# Fitting a minibinder to a homing endonuclease

How do you bind a surface that is both greasy and acidic? That is the problem posed by our site on a homing endonuclease, where aromatic and aliphatic side chains lie among aspartates and glutamates. Covering the hydrophobic groups releases water, which is favorable, but covering a carboxylate or a backbone carbonyl is costly unless something replaces the water it loses.

Here is the target: MKPIPLEVLESVFYDPDTGEAHCDLGKIKRMADGFVYVHPRLGQFSLARVLWKLETGEDPGEFYIDHKDTDPFNNVFSNLRKASPSQNQHNKSLNKNNTSGVKGVYWCTRAKKWRGRILVGGKCVWSKNFTELEDAAREISRARAELHGEFSRDS

And here is our starting design, a helical minibinder of 69 residues: MTREEVREKVRALLEAVLAAGPDGQPPKALAFARRFAQVLETRNMSPKFLEAFLDFVRRRIAEIEAEAQ

Predicted complex (target, then binder):
């Protein structure tokens, strides 16, 4: 993930109590999986990452900023948490028109199978294809727990 | 309005909340005012951005005060 430049921070103000944000230069766009800040010269940045750096002073770096209530448009600061890249990718990585209802699992039309993927630091560290969605859900949950050392359950 | 006129209006609003203190303002309003006074003093904002910031500060203070009733 590219670091958030000072110029981006200077272009955005943020109320951490309401999640409200506005920008001086550029625009904030509503995307399927959250807000994105679009700078006319510097490109796009996850709004949640911009807001995290604004509030904490710390660039998230390799981490994503996750939404505790799973609403990617609720940027109240108490709803934001720093998450490993694989945790955040699983929460938001739904592919195309086919929603599996299982984080990190999507229908791969080329393979005609359900594919589970876990990303860490933007790299795929676990990937398997499954004929049955239930098998994909079970195995990705197990693999996620092993990689993060947490006891995970699908909710 | 000029940048400096807008900046002074924002500063005056925030300082009025801070000056009223805990007897005159809810804790959330004081925290808001401390936060955004620091933002105002440390950021170089365009005139348009300052106008939006003024509107934002006005609205949020009013909302916080209404919540405290």
């Amino acid at each position: 993930m590219k670091p958030i430049p000072l110029e981006v921070l200077e272009s955005v103000f943020y109320d951490p109590d309401t999640g409200e944000a506005h920008c001086d230069l550029g625009k904030i766009k509503r995307m399927a999986d959250g807000f994105v800040y679009v700078h006319p010269r510097l490109g796009q940045f996850s709004l949640a990452r911009v807001l995290w750096k604004l509030e904490t002073g710390e660039d998230p770096g390799e981490f994503y900023i996750d939404h505790k209530d799973t609403d990617p448009f609720n940027n109240v600061f108490s709803n934001l948490r720093k998450a490993s890249p694989s945790q955040n990718q699983h929460n938001k990585s739904l592919n195309k028109n086919n929603t599996s209802g299982v984080k990190g699992v999507y229908w791969c039309t080329r393979a005609k199978k359900w594919r589970g993927r876990i990303l860490v630091g933007g790299k795929c560290v676990w990937s398997k294809n499954f004929t049955e969605l239930e098998d994909a859900a079970r195995e990705i949950s197990r693999a996620r727990a092993e990689l993060h050392g947490e006891f995970s359950r699908d909710s | 309005m000029t940048r400096e006129e807008v900046r002074e209006k924002v500063r005056a609003l925030l300082e009025a909340v801070l000056a009223a203190g805990p007897d005159g303002q809810p804790p959330k309003a004081l925290a808001f005012a401390r936060r955004f006074a620091q933002v105002l003093e440390t950021r170089n904002m365009s005139p348009k951005f300052l106008e939006a910031f003024l509107d934002f500060v006005r609205r949020r203070i009013a909302e916080i005060e209404a919540e405290a009733q």

Every structure and every effect on binding that we discuss is computed, not measured.

In the starting model, the binder's second helix places Lys28 against the target's Asp17 and Phe36 against its Tyr14, while Arg35 reaches the target's Pro16 and Glu55. From the following loop, Arg43 hydrogen-bonds to the target's backbone and Ser46 to its Asp24. The third helix gathers Phe49, Phe53 and Phe56 around the target's Phe13, then offers Arg59 and Arg60 to the target's Glu20 and Asp15. Each candidate carries one substitution in the binder, made in the best design so far and compared with it.

## Arg59Asn

With Arg59Asn, predicted affinity is much lower. The arginine, on the third helix, forms a salt bridge with the target's Glu20. Asparagine is shorter and neutral, so it probably cannot replace that interaction, although this candidate yields no reliable complex to inspect. We keep the starting design.

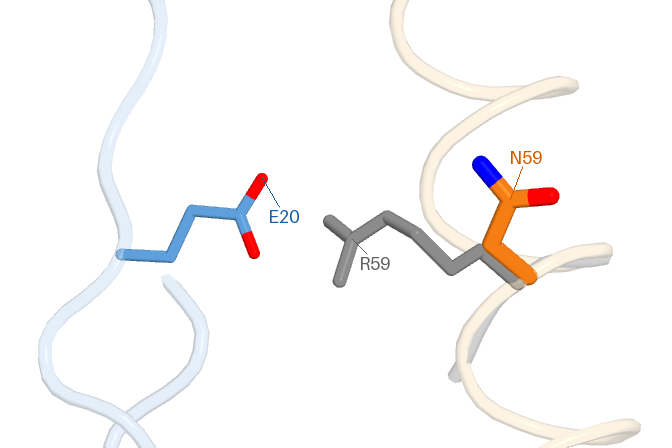
Arg59Asn near the target's Glu20, overlaid on the earlier pose, with the old side chain gray, the new one orange and target residues blue. Each close-up shows one of several predicted models, with close polar atoms joined by dashes; the text goes by what most predictions agree on, which may be fewer bonds.

## Arg43Glu

Arg43Glu is predicted to bind far worse. From the binder's loop, arginine hydrogen-bonds to the backbone of the target's Leu9 and Val12, presumably through their carbonyl oxygens. Glutamate would face those acceptors with acceptors of its own. No dependable pose emerges, and the arginine stays.

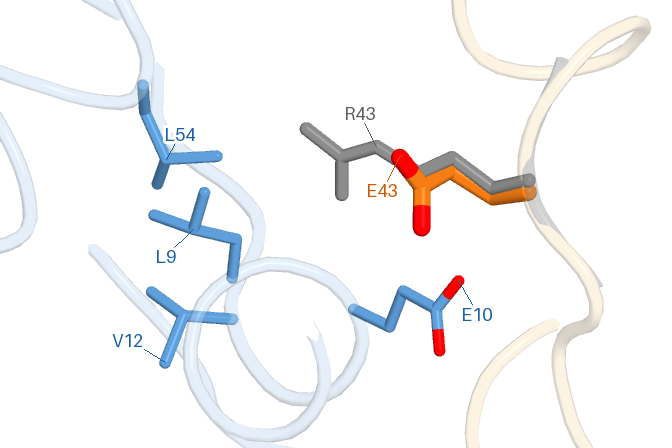
Arg43Glu overlaid on the earlier pose, with the target's Leu9, Glu10, Val12 and Leu54.

## Arg59Ala

Arg59Ala is expected to hurt badly. Alanine suits a helix, but its methyl group offers nothing to the target's Glu20, and the binder's placement becomes uncertain. Since asparagine and alanine both fare poorly, the missing salt bridge is a likelier cause than any quirk of the replacement.

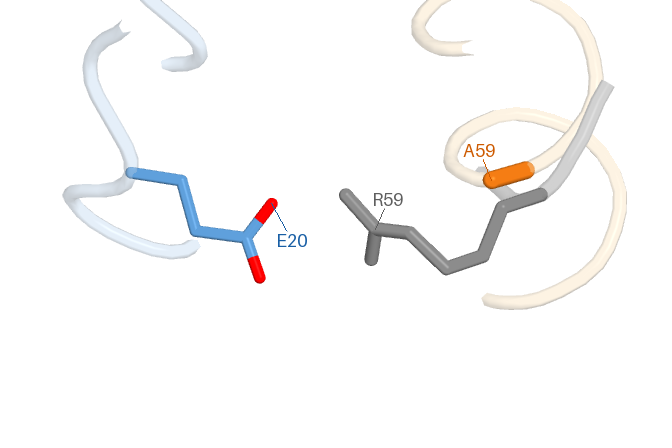
Arg59Ala beside the target's Glu20.

## Ala52Lys

With Ala52Lys, predicted affinity increases. The alanine, on the third helix, has no persistent contact with the target, whereas lysine reaches the backbone of the target's Cys23 and makes a hydrogen bond. Length and a terminal donor seem to put an idle position to work, and positive charge may also suit this acidic neighborhood. This becomes the best design so far.

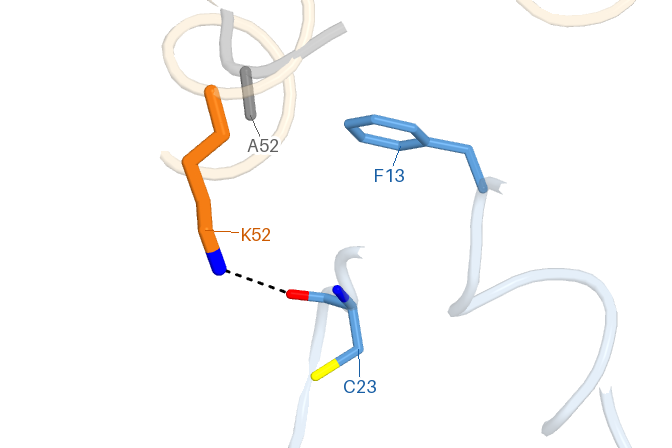
Ala52Lys with the target's Phe13 and Cys23.

## Phe53Met

Next door, Phe53Met is predicted to bind better. Both side chains rest against the target's Phe13. Elsewhere, the binder's Phe56 gains contact with the target's His22, while the backbone of the binder's Ser46 loses its hydrogen bond to the target's Asp24. Perhaps flexible methionine lets the neighboring rings settle more comfortably. We carry Met53 forward with Lys52.

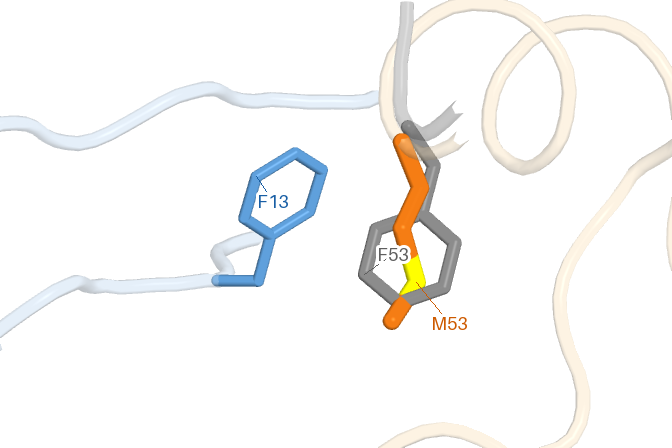
Phe53Met against the target's Phe13.

## Arg59Glu

Predicted affinity decreases sharply with Arg59Glu. Where arginine pairs with the target's Glu20, we would now have one carboxylate facing another, and the model finds no convincing arrangement. Repulsion may contribute, but the feature shared with asparagine and alanine is the loss of a long, positive side chain.

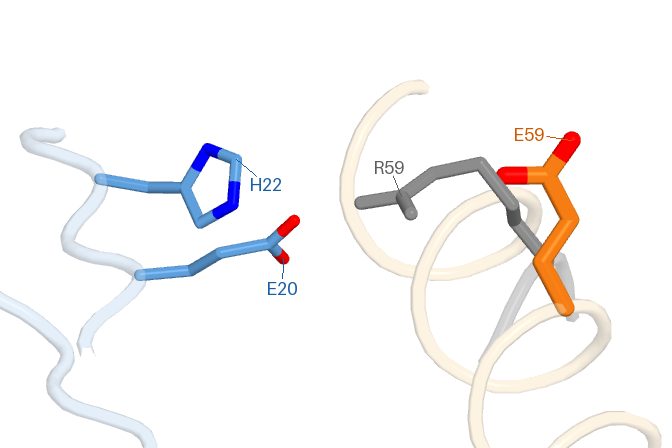
Arg59Glu with the target's Glu20 and His22.

## Phe36Tyr

Phe36Tyr is expected to hurt a great deal. In the best design so far, this ring on the second helix lies against the target's Phe13 and Asp15. Tyrosine adds only a hydroxyl, yet the complex can no longer be modelled with confidence. That group may lack room or a partner, but we have no contacts to settle the question. Phe36 stays.

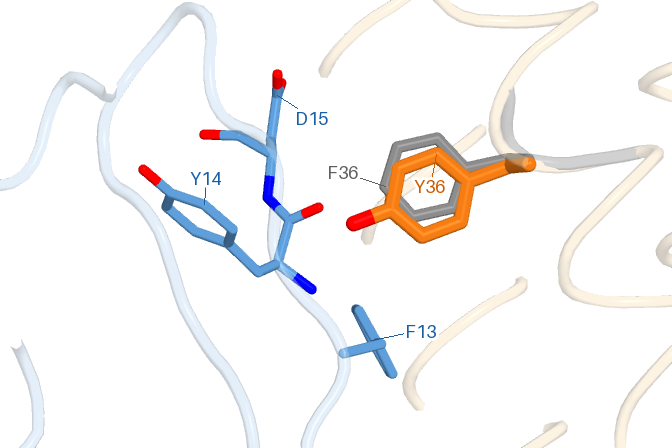
Phe36Tyr overlaid on the earlier pose, with the target's Phe13, Tyr14 and Asp15.

## Phe49Trp

For Phe49Trp, predicted affinity is far lower. Phenylalanine, on the third helix, nestles among the target's Ser11, Val12, Phe13, Cys23 and Asp24. Tryptophan keeps contact with Phe13, Cys23 and Asp24 but gives up Ser11 and Val12.

The disturbance spreads. The binder's Lys52 loses its hydrogen bond to Cys23, Phe36 leaves Asp15, and Met53 trades Phe13 for His22. The binder's Phe32 does gain contact with Phe13, and Ser46 recovers its backbone bond to Asp24, but these evidently do not compensate. The larger ring seems to fit only by rearranging its neighbors, so we leave it behind.

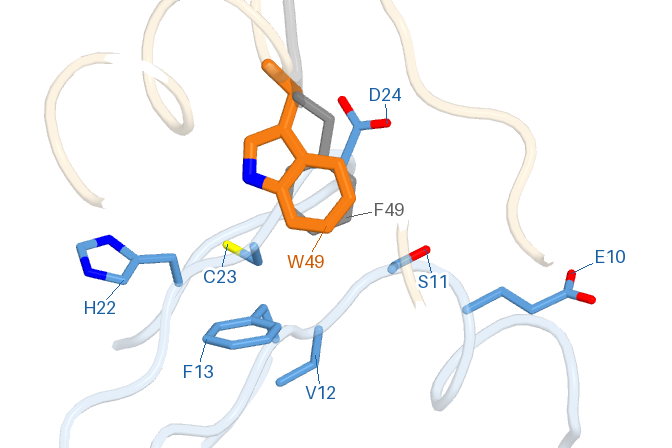
Phe49Trp among the target's Ser11, Val12, Phe13, Cys23 and Asp24.

## Arg43Asn

Back in the loop, Arg43Asn is predicted to bind much worse. Arginine here bonds to the backbone of the target's Leu9 and Val12 and also leans on its Glu10. Asparagine holds no lasting contact with the target. Its amide can donate hydrogen bonds, but it is probably too short to deliver them.

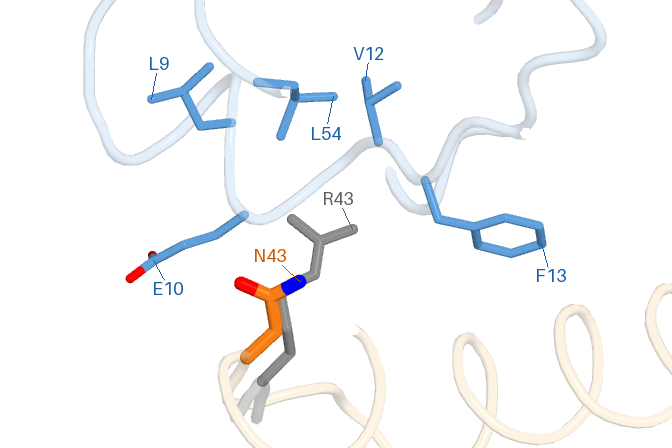
Arg43Asn with the target's Leu9, Glu10 and Val12.

## Arg60Glu

Predicted affinity is much lower with Arg60Glu. This arginine on the third helix makes a salt bridge with the target's Asp15. Reversing the charge would remove the bridge and bring like charges together, a plausible reason why no trustworthy pose appears.

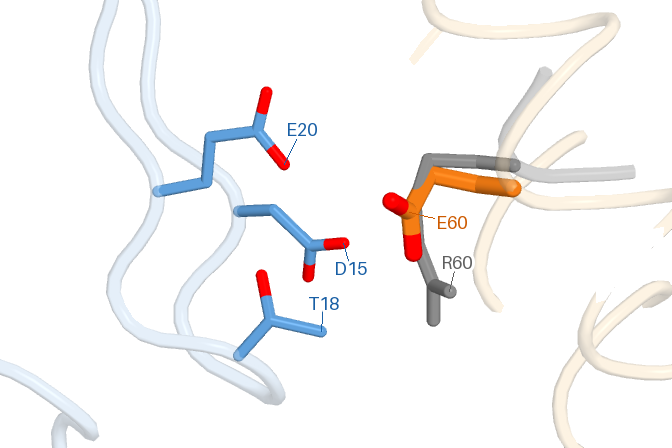
Arg60Glu overlaid on the earlier pose, with the target's Asp15, Thr18 and Glu20.

## Arg60Tyr

Arg60Tyr is also expected to hurt severely, again leaving the binder's position unresolved. Tyrosine is large and can donate a hydrogen bond, but it cannot form a salt bridge with the target's Asp15. Together with the glutamate result, this suggests that avoiding repulsion is insufficient and that the positive charge itself matters. We retain Arg60.

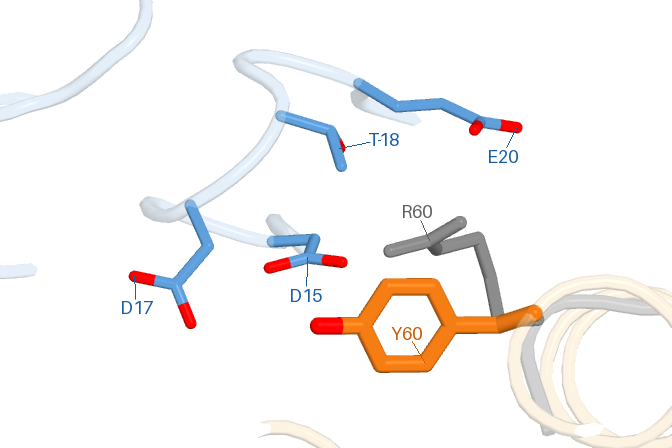
Arg60Tyr overlaid on the earlier pose, with the target's Asp15, Asp17, Thr18 and Glu20.

## Phe49Asp

With Phe49Asp, predicted affinity decreases steeply, and there is no credible complex. We lose the ring that spans the target's Ser11, Val12, Phe13, Cys23 and Asp24. A small carboxylate would probably leave that space unfilled, while being costly to bury near the target's own aspartate.

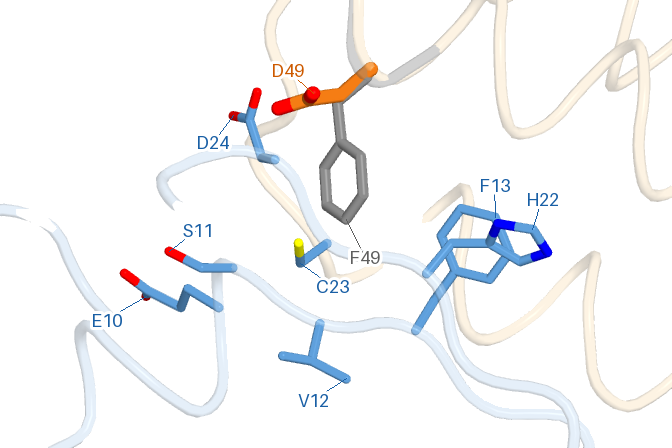
Phe49Asp overlaid on the earlier pose, with the target's Ser11, Val12, Phe13, Cys23 and Asp24.

## Phe56Ser

Phe56Ser is predicted to bind far worse. On the third helix, the phenylalanine covers the target's Phe13, Asp15, Glu20 and His22. Serine is too small to span that patch, and the model no longer places the binder reliably. Although much of the patch is polar, it seems to need a broad surface against it.

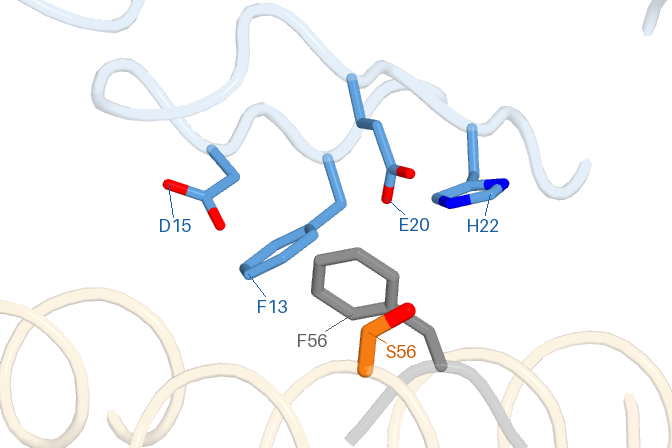
Phe56Ser with the target's Phe13, Asp15, Glu20 and His22.

## Phe49Tyr

For Phe49Tyr, predicted affinity is much lower. Tyrosine makes new hydrogen bonds to the backbone of the target's Val12 and Phe13, and still lies against Phe13, Cys23 and Asp24. However, the packing against Ser11 and Val12 goes, as it does with tryptophan, and the binder's Phe36 again loses the target's Asp15. Notice that new hydrogen bonds do not guarantee a gain. Of the side chains tried here, phenylalanine apparently fits best, and it stays.

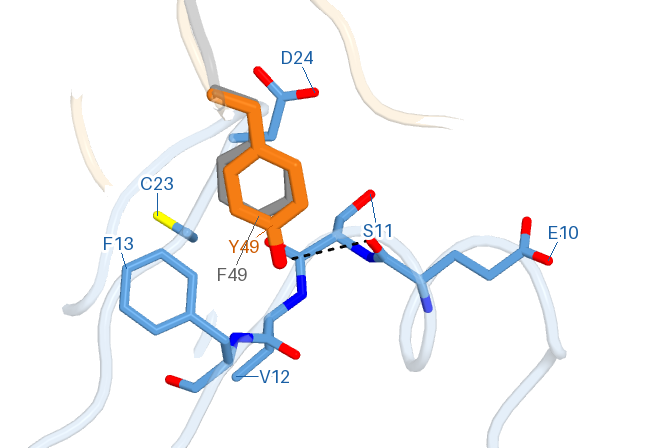
Phe49Tyr with the old binder overlaid on the new pose, showing the target's Ser11, Val12, Phe13, Cys23 and Asp24.

## Lys52Ala

Lys52Ala is expected to hurt greatly. It removes the side chain that bonds to the backbone of the target's Cys23, and no secure pose remains. This supports a real role for the lysine in the model. The starting design does dock with alanine here, but it has Phe53, so the methionine version may depend more heavily on Lys52. We keep the lysine.

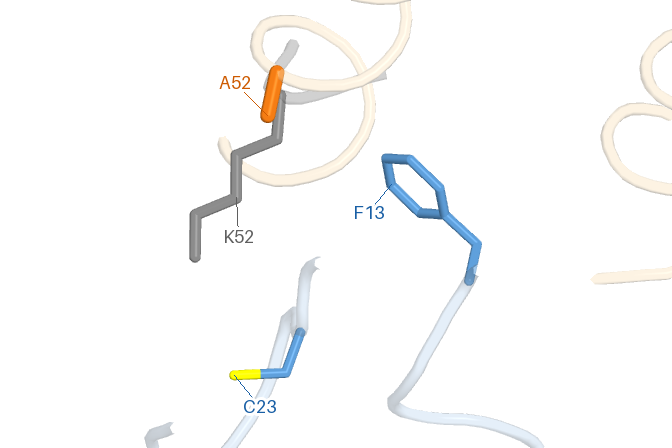
Lys52Ala with the target's Phe13 and Cys23.

## Arg35Val

Predicted affinity decreases greatly with Arg35Val. From the second helix, arginine hydrogen-bonds to the backbone of the target's Tyr14, rests on Pro16 and forms a salt bridge with Glu55. Valine lacks the reach, the donors and the charge, and is less comfortable in a helix. With no reliable structure, we cannot say which loss matters most.

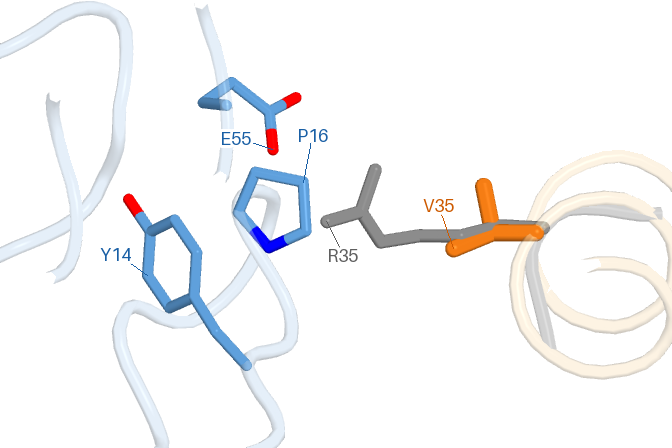
Arg35Val overlaid on the earlier pose, with the target's Tyr14, Pro16 and Glu55.

## Arg43Lys

Arg43Lys is predicted to bind much worse. Yet lysine keeps the charge, the hydrogen bonds to the backbone of the target's Leu9 and Val12, and the contact with Glu10, so the contacts do not explain the result. Arginine's flat guanidinium group may offer a bonding geometry that none of its replacements can match. Arg43 remains.

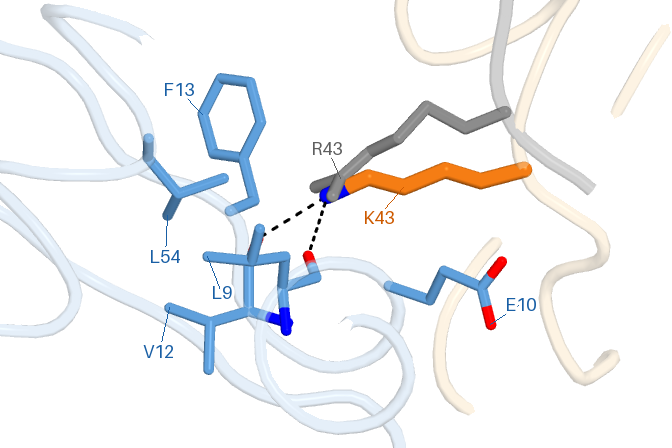
Arg43Lys with the target's Leu9, Glu10 and Val12.

## Phe56Lys

With Phe56Lys, predicted affinity is far lower, and the docking is uncertain. A positive charge might look attractive near the target's Asp15 and Glu20, but phenylalanine also lies against its Phe13 and His22. A thin, flexible chain probably cannot cover that area. As with serine, losing the ring is the likely problem.

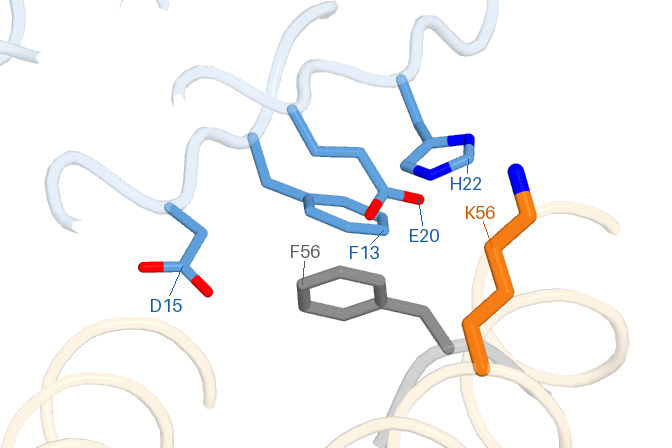
Phe56Lys overlaid on the earlier pose, with the target's Phe13, Asp15, Glu20 and His22.

## Phe56Tyr

With Phe56Tyr, predicted affinity is higher. Tyrosine preserves the ring's contacts with the target's Phe13, Asp15, Glu20 and His22, and adds hydrogen bonds to Asp15 and Thr18. Compare position 49, where the same hydroxyl comes at the expense of packing. Here it seems to find partners without dislodging the ring, and we keep it.

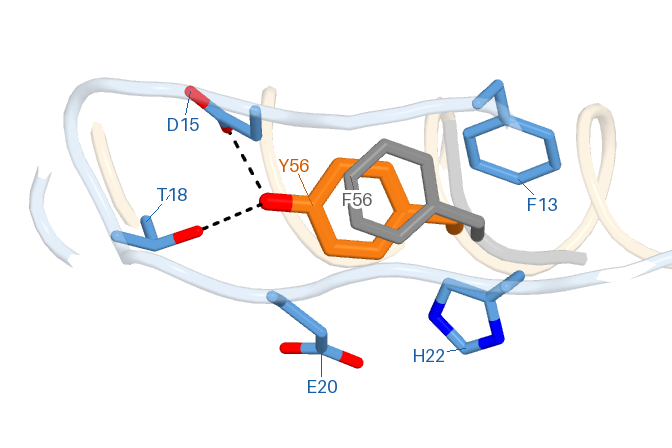
Phe56Tyr with the target's Phe13, Asp15, Thr18, Glu20 and His22.

## What this target wants from a binder

The best design overall is Ala52Lys/Phe53Met/Phe56Tyr, which has a confidently modelled interface and is predicted to bind far better than the starting design.

Its sequence is: MTREEVREKVRALLEAVLAAGPDGQPPKALAFARRFAQVLETRNMSPKFLEKMLDYVRRRIAEIEAEAQ

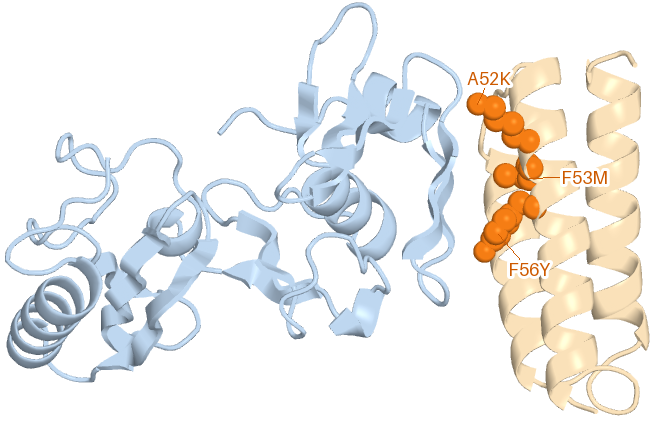
The final complex, with the target pale blue, the binder pale orange and the side chains that differ from the start as orange spheres.

The predictions favor a closely fitted hydrophobic cluster around the target's Phe13. In the binder, that means phenylalanine at 36 and 49, flexible methionine at 53, and an aromatic ring at 56, preferably tyrosine, whose hydroxyl can reach the target's Asp15 and Thr18.

Around that cluster, they favor long, positive side chains. The binder's Arg35, Arg59 and Arg60 pair with the target's Glu55, Glu20 and Asp15, respectively. Lys52 reaches the backbone of the target's Cys23, and Arg43 that of its Leu9, Glu10 and Val12, a job for which even lysine is a poor substitute. The binder's Phe32 and Ser46 also touch the target, at Asp15 and Asp24, but neither position is tested.

The predictions argue against neutralizing or reversing those positive charges, removing the rings at 49 and 56, or enlarging those at 36 and 49. On this greasy, acidic surface, an added hydrogen bond is expected to help when the packing around it is preserved.